A lone arginine stands out at this site on SepF, a cell division protein from Actinomycetes. It is the site's only positively charged residue, and it sits on a strand beside a glutamate, close to a largely hydrophobic helix face.

The target sequence: MIKTLRPRSYDEAIDIGHYFCEGFAVVLDLTGLAPDDALSFVDFASGLVIGREGAMERVTPGVFVLHPHPGRAPTGTARPAITSA

The starting binder, a nanobody: DVQLVESGGGLVQPGGSLRLSCAASGRTSDIFAMGWFRQAPGKEREFIGAILWPVGTTYYAVSEKGRFTISRDNSKNTLYLQMNSLRPEDTAVYYCAAAENLGNFRRPENYDYWGQGTLVTVSS

The two are predicted to dock like this:
């Protein structure tokens, strides 16, 4: 599940959190923002990723992929694991 | 490519302080996170702390509990590690590392570039 977001205003930061916490990989395109605004979104996204034990990858300058915590495989353990769909 | 050079290691007495530096050069705009690790003889590399390079937010290993402080000077592309209240068990080679992506920053394998290391010896 992948969701691409190109936020233009602070109000759209909520969408990043919503989709990421729902388990989407989020493509975050900040290329249309002024540097200070882009940095604020990077800060928000980084904190979200760290708090949910995900990962954040820079694809190109201003474009990032937020990877949610790897899905839990049905293995009989209560620990997260790296899985594919 | 990014090059990292540590400095500031040496001999210090127990209870003393030391400040390590890590100068970054090359394509430093590609850095997403930087970290400090250490390796005592016969042990695996141990995470000390990290900084998100664009934003400046810092994270520390639980075991350090306020003795060590990470800071940066963006104008010089330099990362610092201030170490206080040093103990003999802090003796190790200290490494600076940089990553182009944010992953589990506590794991050495998630860092793309490494410095040569600087030796810190805490002994009376």
């Amino acid at each position: 599940m992948i969701k691409t977001l190109r936020p233009r205003s602070y109000d759209e930061a909520i969408d990043i959190g919503h989709y990421f916490c729902e388990g989407f990989a989020v493509v975050l395109d900040l290329t249309g923002l002024a540097p200070d605004d882009a940095l604020s979104f990077v800060d928000f996204a980084s904190g979200l990723v760290i708090g949910r034990e995900g990962a954040m990858e820079r694809v190109t300058p201003g474009v990032f992929v937020l990877h949610p915590h790897p899905g839990r495989a049905p293995t009989g353990t209560a620990r997260p694991a790296i899985t594919s769909a | 490519d990014v090059q990292l050079v540590e400095s500031g290691g040496g001999l210090v007495q127990p209870g003393g302080s030391l400040r390590l530096s890590c100068a970054a050069s090359g394509r430093t705009s590609d850095i997403f996170a930087m970290g400090w690790f250490r390796q005592a003889p016969g042990k695996e590399r141990e995470f000390i702390g990290a900084i998100l390079w664009p934003v400046g937010t810092t994270y520390y290993a639980v075991s350090e509990k306020g003795r060590f402080t990470i800071s940066r000077d963006n104008s010089k592309n330099t990362l610092y590690l201030q170490m206080n209240s040093l103990r003999p068990e802090d003796t190790a080679v200290y490494y600076c590392a940089a990553a182009e992506n944010l992953g589990n920053f506590r794991r050495p394998e998630n860092y793309d570039y490494w410095g040569q290391g600087t030796l810190v010896t805490v002994s009376s």

All structures and outcomes here are computed from models of the interface, not measured. Residues are numbered sequentially along each chain, without an antibody numbering scheme. The starting nanobody cannot be placed on SepF with confidence.

## Design 1: glutamine at 101

Problem: Does p.Asn101Gln, in CDR3, make the starting nanobody a weaker predicted binder?

Solution: No, predicted binding is about the same. The longer amide rests against the target's Glu57, but there are no reliable starting contacts for comparison. The start remains the best design so far.

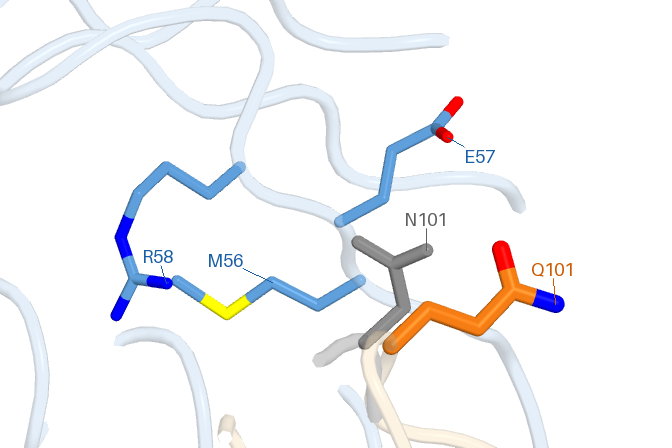
The p.Asn101Gln edit, with the old side chain gray, the new one orange, and target residues Met56, Glu57 and Arg58 blue. Each close-up shows one of several predicted models, with close polar atoms joined by dashes; the text follows the consensus of the predictions, so the two can differ.

## Design 2: aspartate at 54

Problem: Can p.Pro54Asp, in CDR2, out-bind the start in the models?

Solution: Yes, it can. Where the proline had no dependable placement, Asp54 forms a salt bridge with the target's Arg58. Pairing opposite charges probably helps locate the loop, though removing a rigid proline may also matter. The edit is kept.

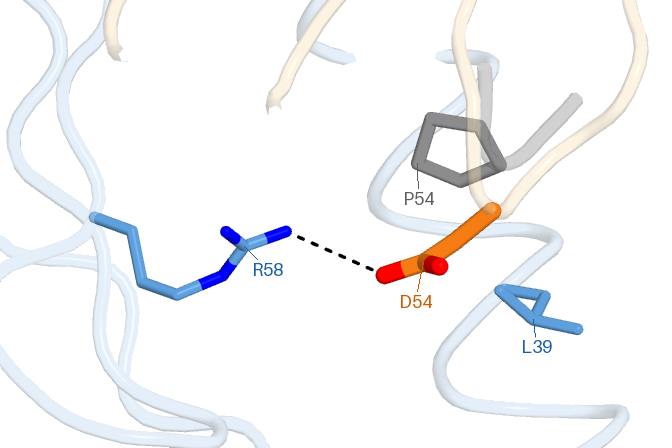
The p.Pro54Asp edit with target residues Leu39 and Arg58.

## Design 3: leucine at 105

Problem: Does p.Phe105Leu, in CDR3, cost any predicted binding?

Solution: No, predicted binding improves. Phe105 lay against the target's Ile50, which leucine only grazes here, but the binder's Leu102 gains contact with the target's Val49. The smaller side chain may let the loop settle more comfortably. This edit is carried forward too.

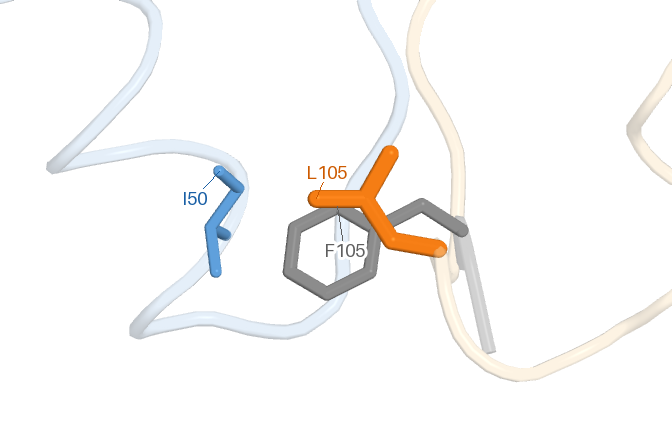
The p.Phe105Leu edit beside target Ile50, with the old binder laid onto the new pose.

## Design 4: positions 30, 54 and 101

Problem: Do p.Asp30Ser in CDR1, p.Asp54Ser in CDR2 and p.Asn101Ile in CDR3 together weaken predicted binding?

Solution: No, the predicted binding is stronger. Binder residue 30 still just brushes the target's Arg58. Ser54 gives up the salt bridge and skims the target's Leu39, while Ile101 leans on the target's Glu57, as asparagine did. Elsewhere, the binder's Phe32 gains contact with Glu57, and its Leu102 leaves the target's Val49. This comparison alone cannot apportion the credit, and all three edits go forward.

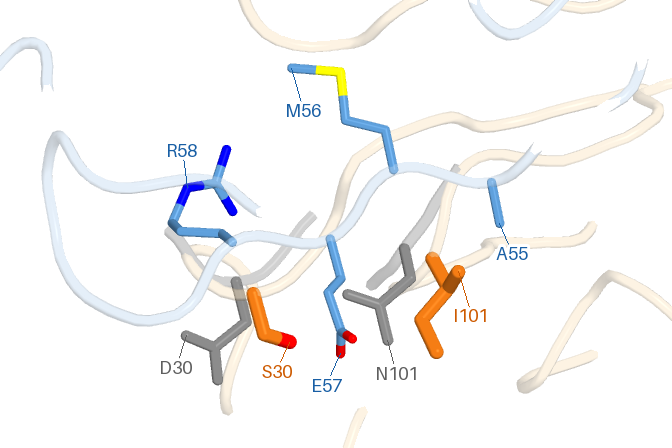
The p.Asn101Ile and p.Asp30Ser edits with target residues Ala55, Met56, Glu57 and Arg58.

## Design 5: aspartate at 30

Problem: Is the reversal p.Ser30Asp predicted to out-bind the best design so far?

Solution: No, it roughly ties. Either side chain hardly reaches the target's Arg58, and aspartate forms no salt bridge from here. Position 30 therefore seems to contribute little to the previous gain. Ser30 stays.

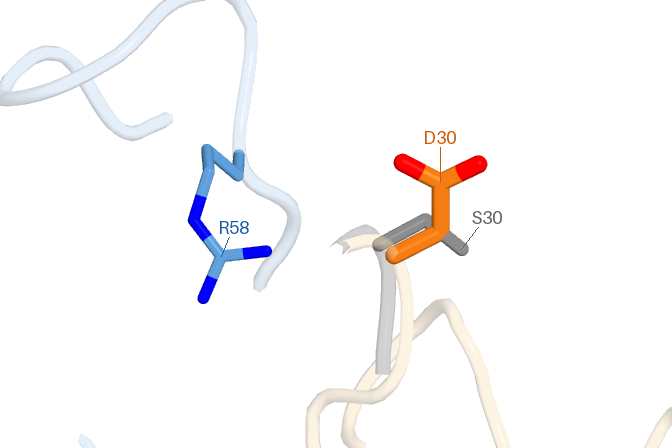
The p.Ser30Asp edit with target Arg58.

## Design 6: asparagine at 101

Problem: Does another reversal, p.Ile101Asn, cost anything in modelled binding?

Solution: Yes, a great deal of predicted binding is lost. Asparagine still meets the target's Glu57, but the binder's Phe32 no longer does. This isolates Ile101 as an important part of design 4. It plausibly covers the nonpolar stem of the glutamate and helps position Phe32, and it is retained.

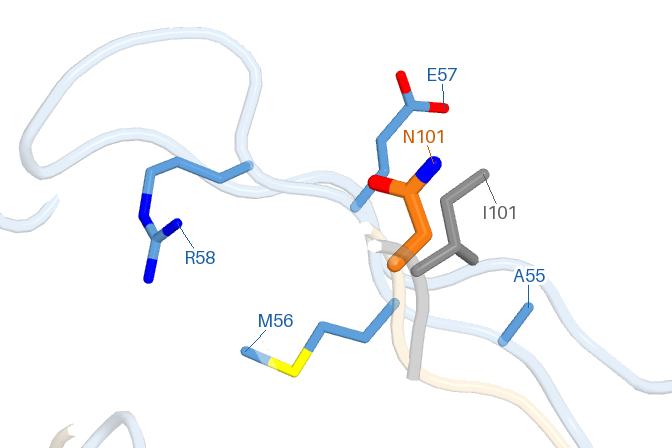
The p.Ile101Asn edit with target residues Ala55, Met56, Glu57 and Arg58.

## Design 7: threonine at 101

Problem: Does p.Ile101Thr make the nanobody a weaker predicted binder?

Solution: Yes, far weaker. Isoleucine's firm contact with Glu57 gives way to glancing ones along the target's Ala55, Met56 and Glu57. Threonine branches like isoleucine but is shorter and polar, so the position appears to need both reach and hydrophobic surface. That also fits glutamine's earlier failure to improve on asparagine.

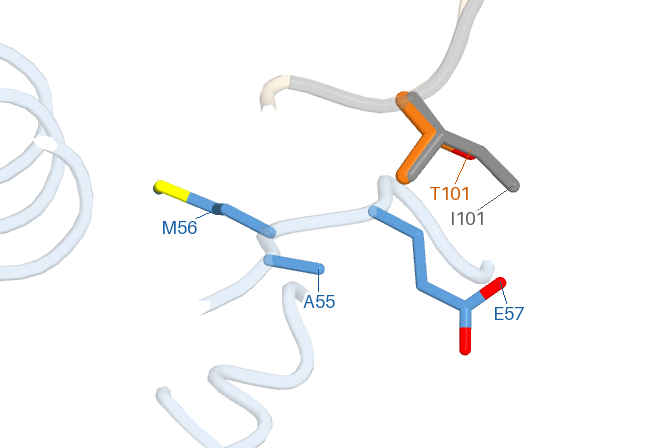
The p.Ile101Thr edit with target residues Ala55, Met56 and Glu57.

## Design 8: revisiting position 54

Problem: Can p.Ser54Asp beat the best design so far in predicted binding?

Solution: Yes, it can. Serine's faint touch on the target's Leu39 is replaced by the salt bridge to Arg58. Aspartate has now outperformed both proline and serine, which points to the charge pair and suggests that design 4 improved despite losing it. Asp54 is carried forward.

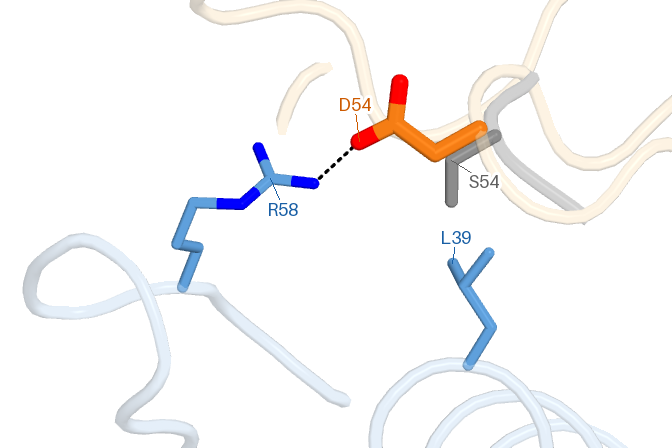
The p.Ser54Asp edit with target residues Leu39 and Arg58.

## Design 9: asparagine at 59

Problem: Does p.Tyr59Asn, in CDR2, carry a cost in predicted binding?

Solution: Yes, modelled binding drops. The tyrosine ring lies against Ile50 on the target helix, whereas asparagine finds no lasting partner. A short amide is probably a poor substitute for a broad ring over this hydrophobic spot, and Tyr59 stays.

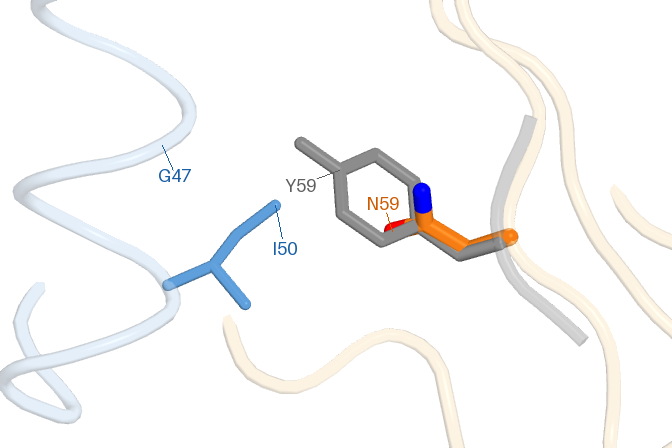
The p.Tyr59Asn edit with target residues Gly47 and Ile50.

## Design 10: tyrosine at 55

Problem: Is p.Val55Tyr, also in CDR2, expected to weaken binding?

Solution: Yes, the predicted binding is weaker. Valine nestles against the target's Val42 and Asp43. Tyrosine instead meets Leu39, Val42 and Phe64, and the nanobody shifts. Hydrogen bonds appear from the backbone of binder Ile31 to target Arg58, from binder Tyr59 to target Ser46, and from binder Asn104 to target Glu53. These apparently do not repay the disturbance caused by the larger ring, so valine remains.

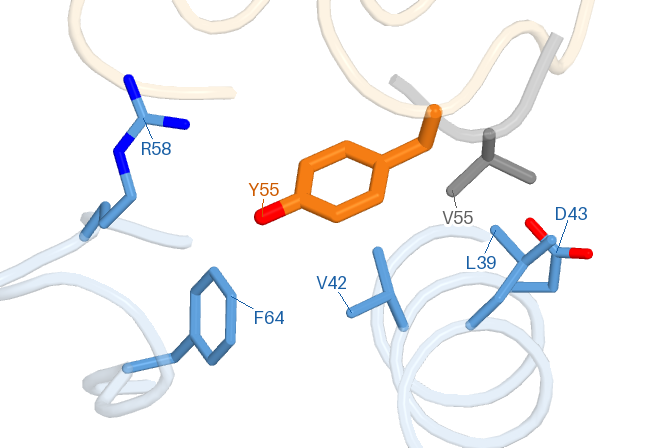
The p.Val55Tyr edit with target residues Leu39, Val42, Asp43, Arg58 and Phe64.

## Design 11: leucine at 54

Problem: Can the p.Asp54Leu variant out-bind the best design so far in the models?

Solution: No, it falls short. Leucine presses against the target's Arg58 and Phe64, and the binder's Val55 picks up the target's Leu39, but the salt bridge is gone. Since leucine is shaped much like aspartate, charge again looks like the reason to keep Asp54.

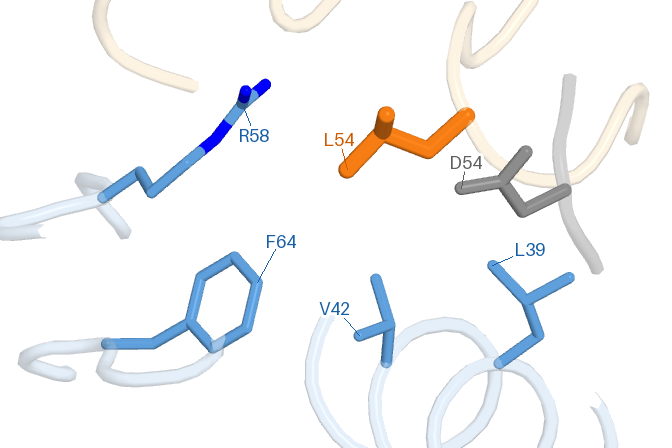
The p.Asp54Leu edit with target residues Leu39, Val42, Arg58 and Phe64.

## Design 12: isoleucine at 32

Problem: Does p.Phe32Ile, in CDR1, cost us any predicted binding?

Solution: Yes, and the computed loss is large. Phenylalanine spans the target's Val42, Met56, Glu57 and Phe64, linking helix and strands. Isoleucine keeps only Met56 and Glu57, the pose moves, and the binder's Ile101 loses its hold on Glu57. The ring seems both to fill this hollow and to support neighboring contacts, and it stays.

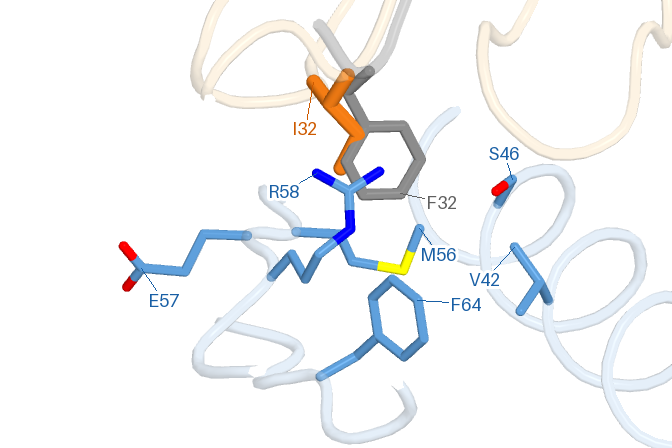
The p.Phe32Ile edit with target residues Val42, Ser46, Met56, Glu57, Arg58 and Phe64.

## Design 13: isoleucine at 57

Problem: Does p.Thr57Ile, in the binder's CDR2, weaken modelled binding?

Solution: Yes, severely. Threonine donates a hydrogen bond to the target's Asp43, while isoleucine offers only nonpolar contact with Asp43 and Leu39. The binder's Val55 also trades Asp43 for Leu39. The target's Glu53 gains a hydrogen bond from binder Asn104 and a salt bridge from binder Arg107, without rescuing the design. Covering a carboxylate while removing its polar partner is the likely penalty, and Thr57 is retained.

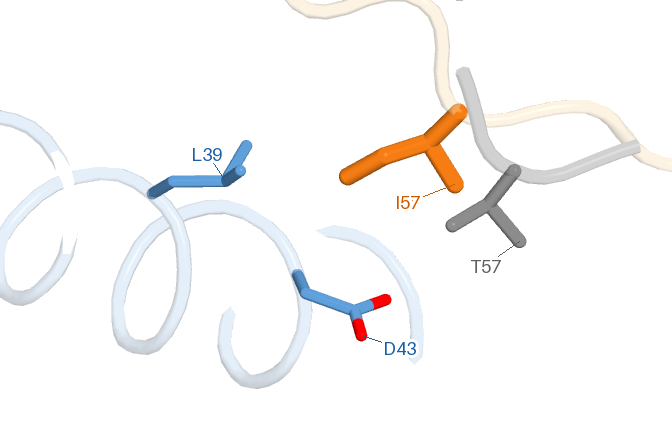
The p.Thr57Ile edit with target residues Leu39 and Asp43.

## Design 14: phenylalanine at 105

Problem: Is the reversal p.Leu105Phe expected to out-bind the best design so far?

Solution: No, its predicted binding is weaker. By now Leu105 sits properly against the target's Ile50, and phenylalanine does too, so the contacts do not explain the difference. The result does agree with design 3, and leucine stays.

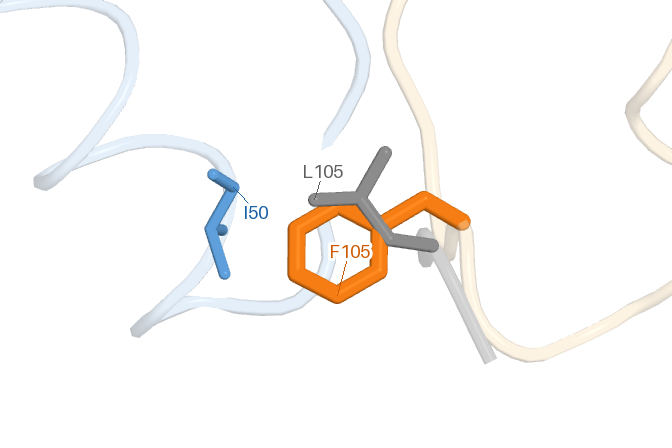
The p.Leu105Phe edit with target Ile50.

## Design 15: tyrosine at 52

Problem: Does p.Leu52Tyr, in CDR2, sacrifice any predicted binding?

Solution: Yes, a large amount. Leucine makes only light contact with the target's Asp43 and Ser46, yet with tyrosine the nanobody can no longer be placed reliably. There are no new contacts to interpret, but the ring may simply lack room against the helix. Leu52 remains.

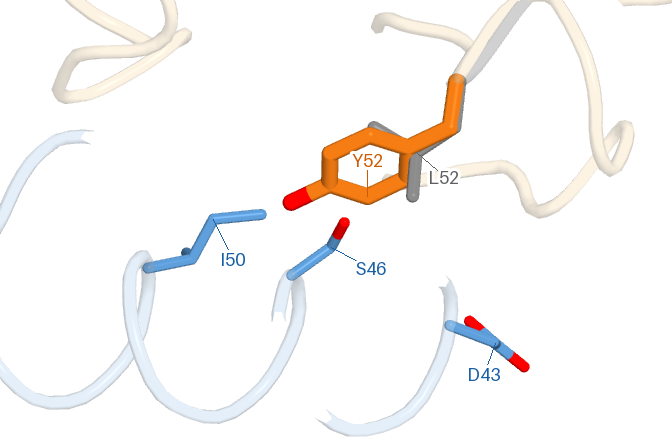
The p.Leu52Tyr variant laid onto the earlier design's pose, with target residues Asp43, Ser46 and Ile50.

## Design 16: tryptophan at 31

Problem: Does p.Ile31Trp, in CDR1, make for a weaker predicted binder?

Solution: Yes, it does. Both side chains are at the limit of contact with the target's Arg58, so the large indole adds nothing at the interface. The contacts leave the decline unexplained, and Ile31 is kept.

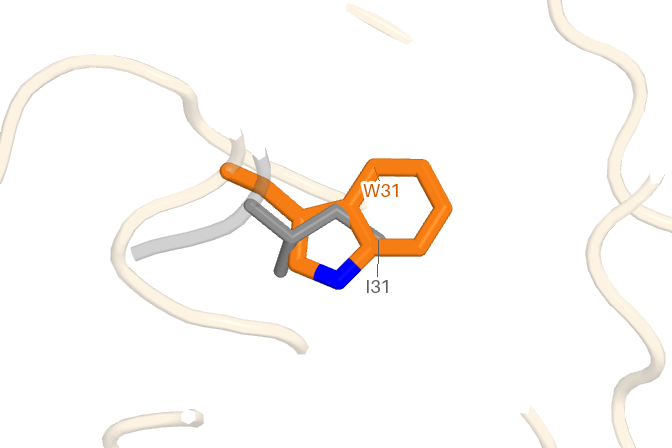
The p.Ile31Trp edit, with no target residue close enough to be drawn.

## Design 17: tryptophan at 29

Problem: Can p.Ser29Trp, in the same loop, top the best design so far in modelled binding?

Solution: No, the two are about level. Like serine, tryptophan scarcely meets the target's Arg58. This position probably lies far enough out on the rim for bulk to make little difference. Ser29 stays.

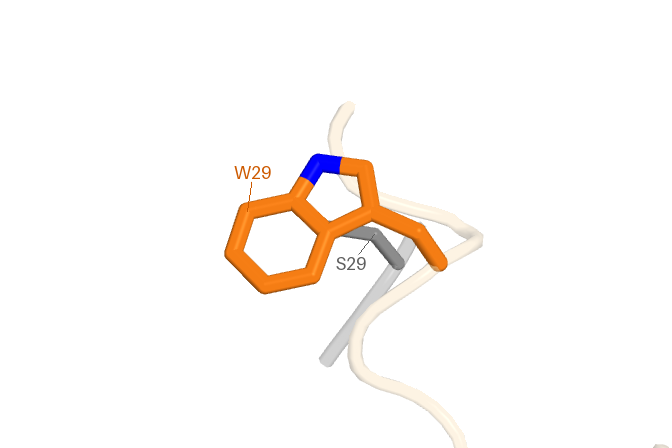
The p.Ser29Trp edit, with no target residue near enough to show.

## Design 18: valine at 102

Problem: Does p.Leu102Val, in CDR3, cost anything in predicted binding?

Solution: Yes, predicted binding falls sharply. Leucine fits against the target's Ser46, Ile50 and Met56, and its backbone hydrogen-bonds to that of Met56. Valine preserves the bond, but its side chain reaches only Ile50, and the pose shifts. Being one carbon shorter, it probably cannot span helix and strand. The edit is dropped.

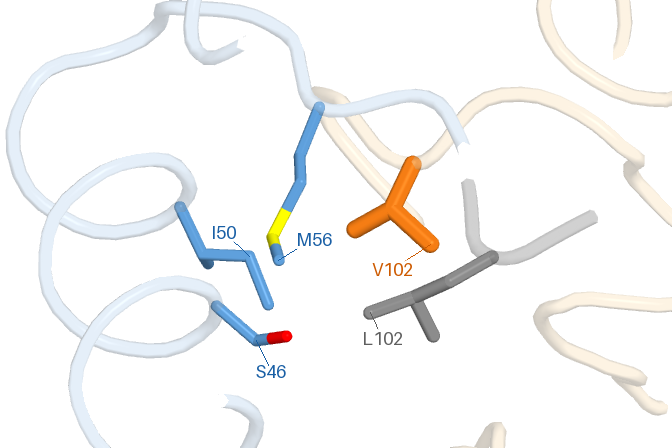
The p.Leu102Val edit with target residues Ser46, Ile50 and Met56.

## What SepF wants from a binder

The best design overall is design 8, which carries p.Asp30Ser, p.Pro54Asp, p.Asn101Ile and p.Phe105Leu. It is predicted to bind far better than the start, with a confidently modelled interface.

Its sequence: DVQLVESGGGLVQPGGSLRLSCAASGRTSSIFAMGWFRQAPGKEREFIGAILWDVGTTYYAVSEKGRFTISRDNSKNTLYLQMNSLRPEDTAVYYCAAAEILGNLRRPENYDYWGQGTLVTVSS

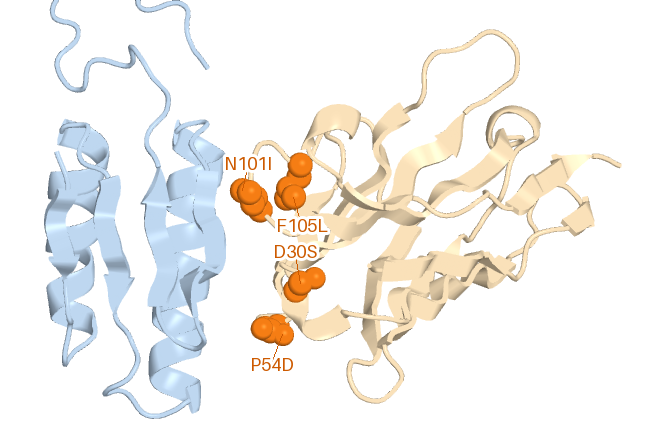
The whole final complex, with the target pale blue, the binder pale orange, and side chains that differ from the start as orange spheres.

The predictions favor a hydrophobic core that spans the target's helix and strands. On the binder, that means an aromatic ring at 32, leucine at 102 with its backbone paired to target Met56, and isoleucine at 101 against target Glu57. The binder's Tyr59 and Leu105 add cover for target Ile50.

They also favor polar partners for the charges beside that core: aspartate at binder position 54 for target Arg58, and a threonine hydroxyl at binder position 57 for target Asp43. Binder positions 29 and 30 tolerate the alternatives tried.

The models argue against shrinking the binder's side chains at 32, 59, 101 or 102, making 54 or 57 hydrophobic, and putting larger aromatics at 31, 52, 55 or 105. At this site, well-matched size and polarity are predicted to matter more than extra contacts.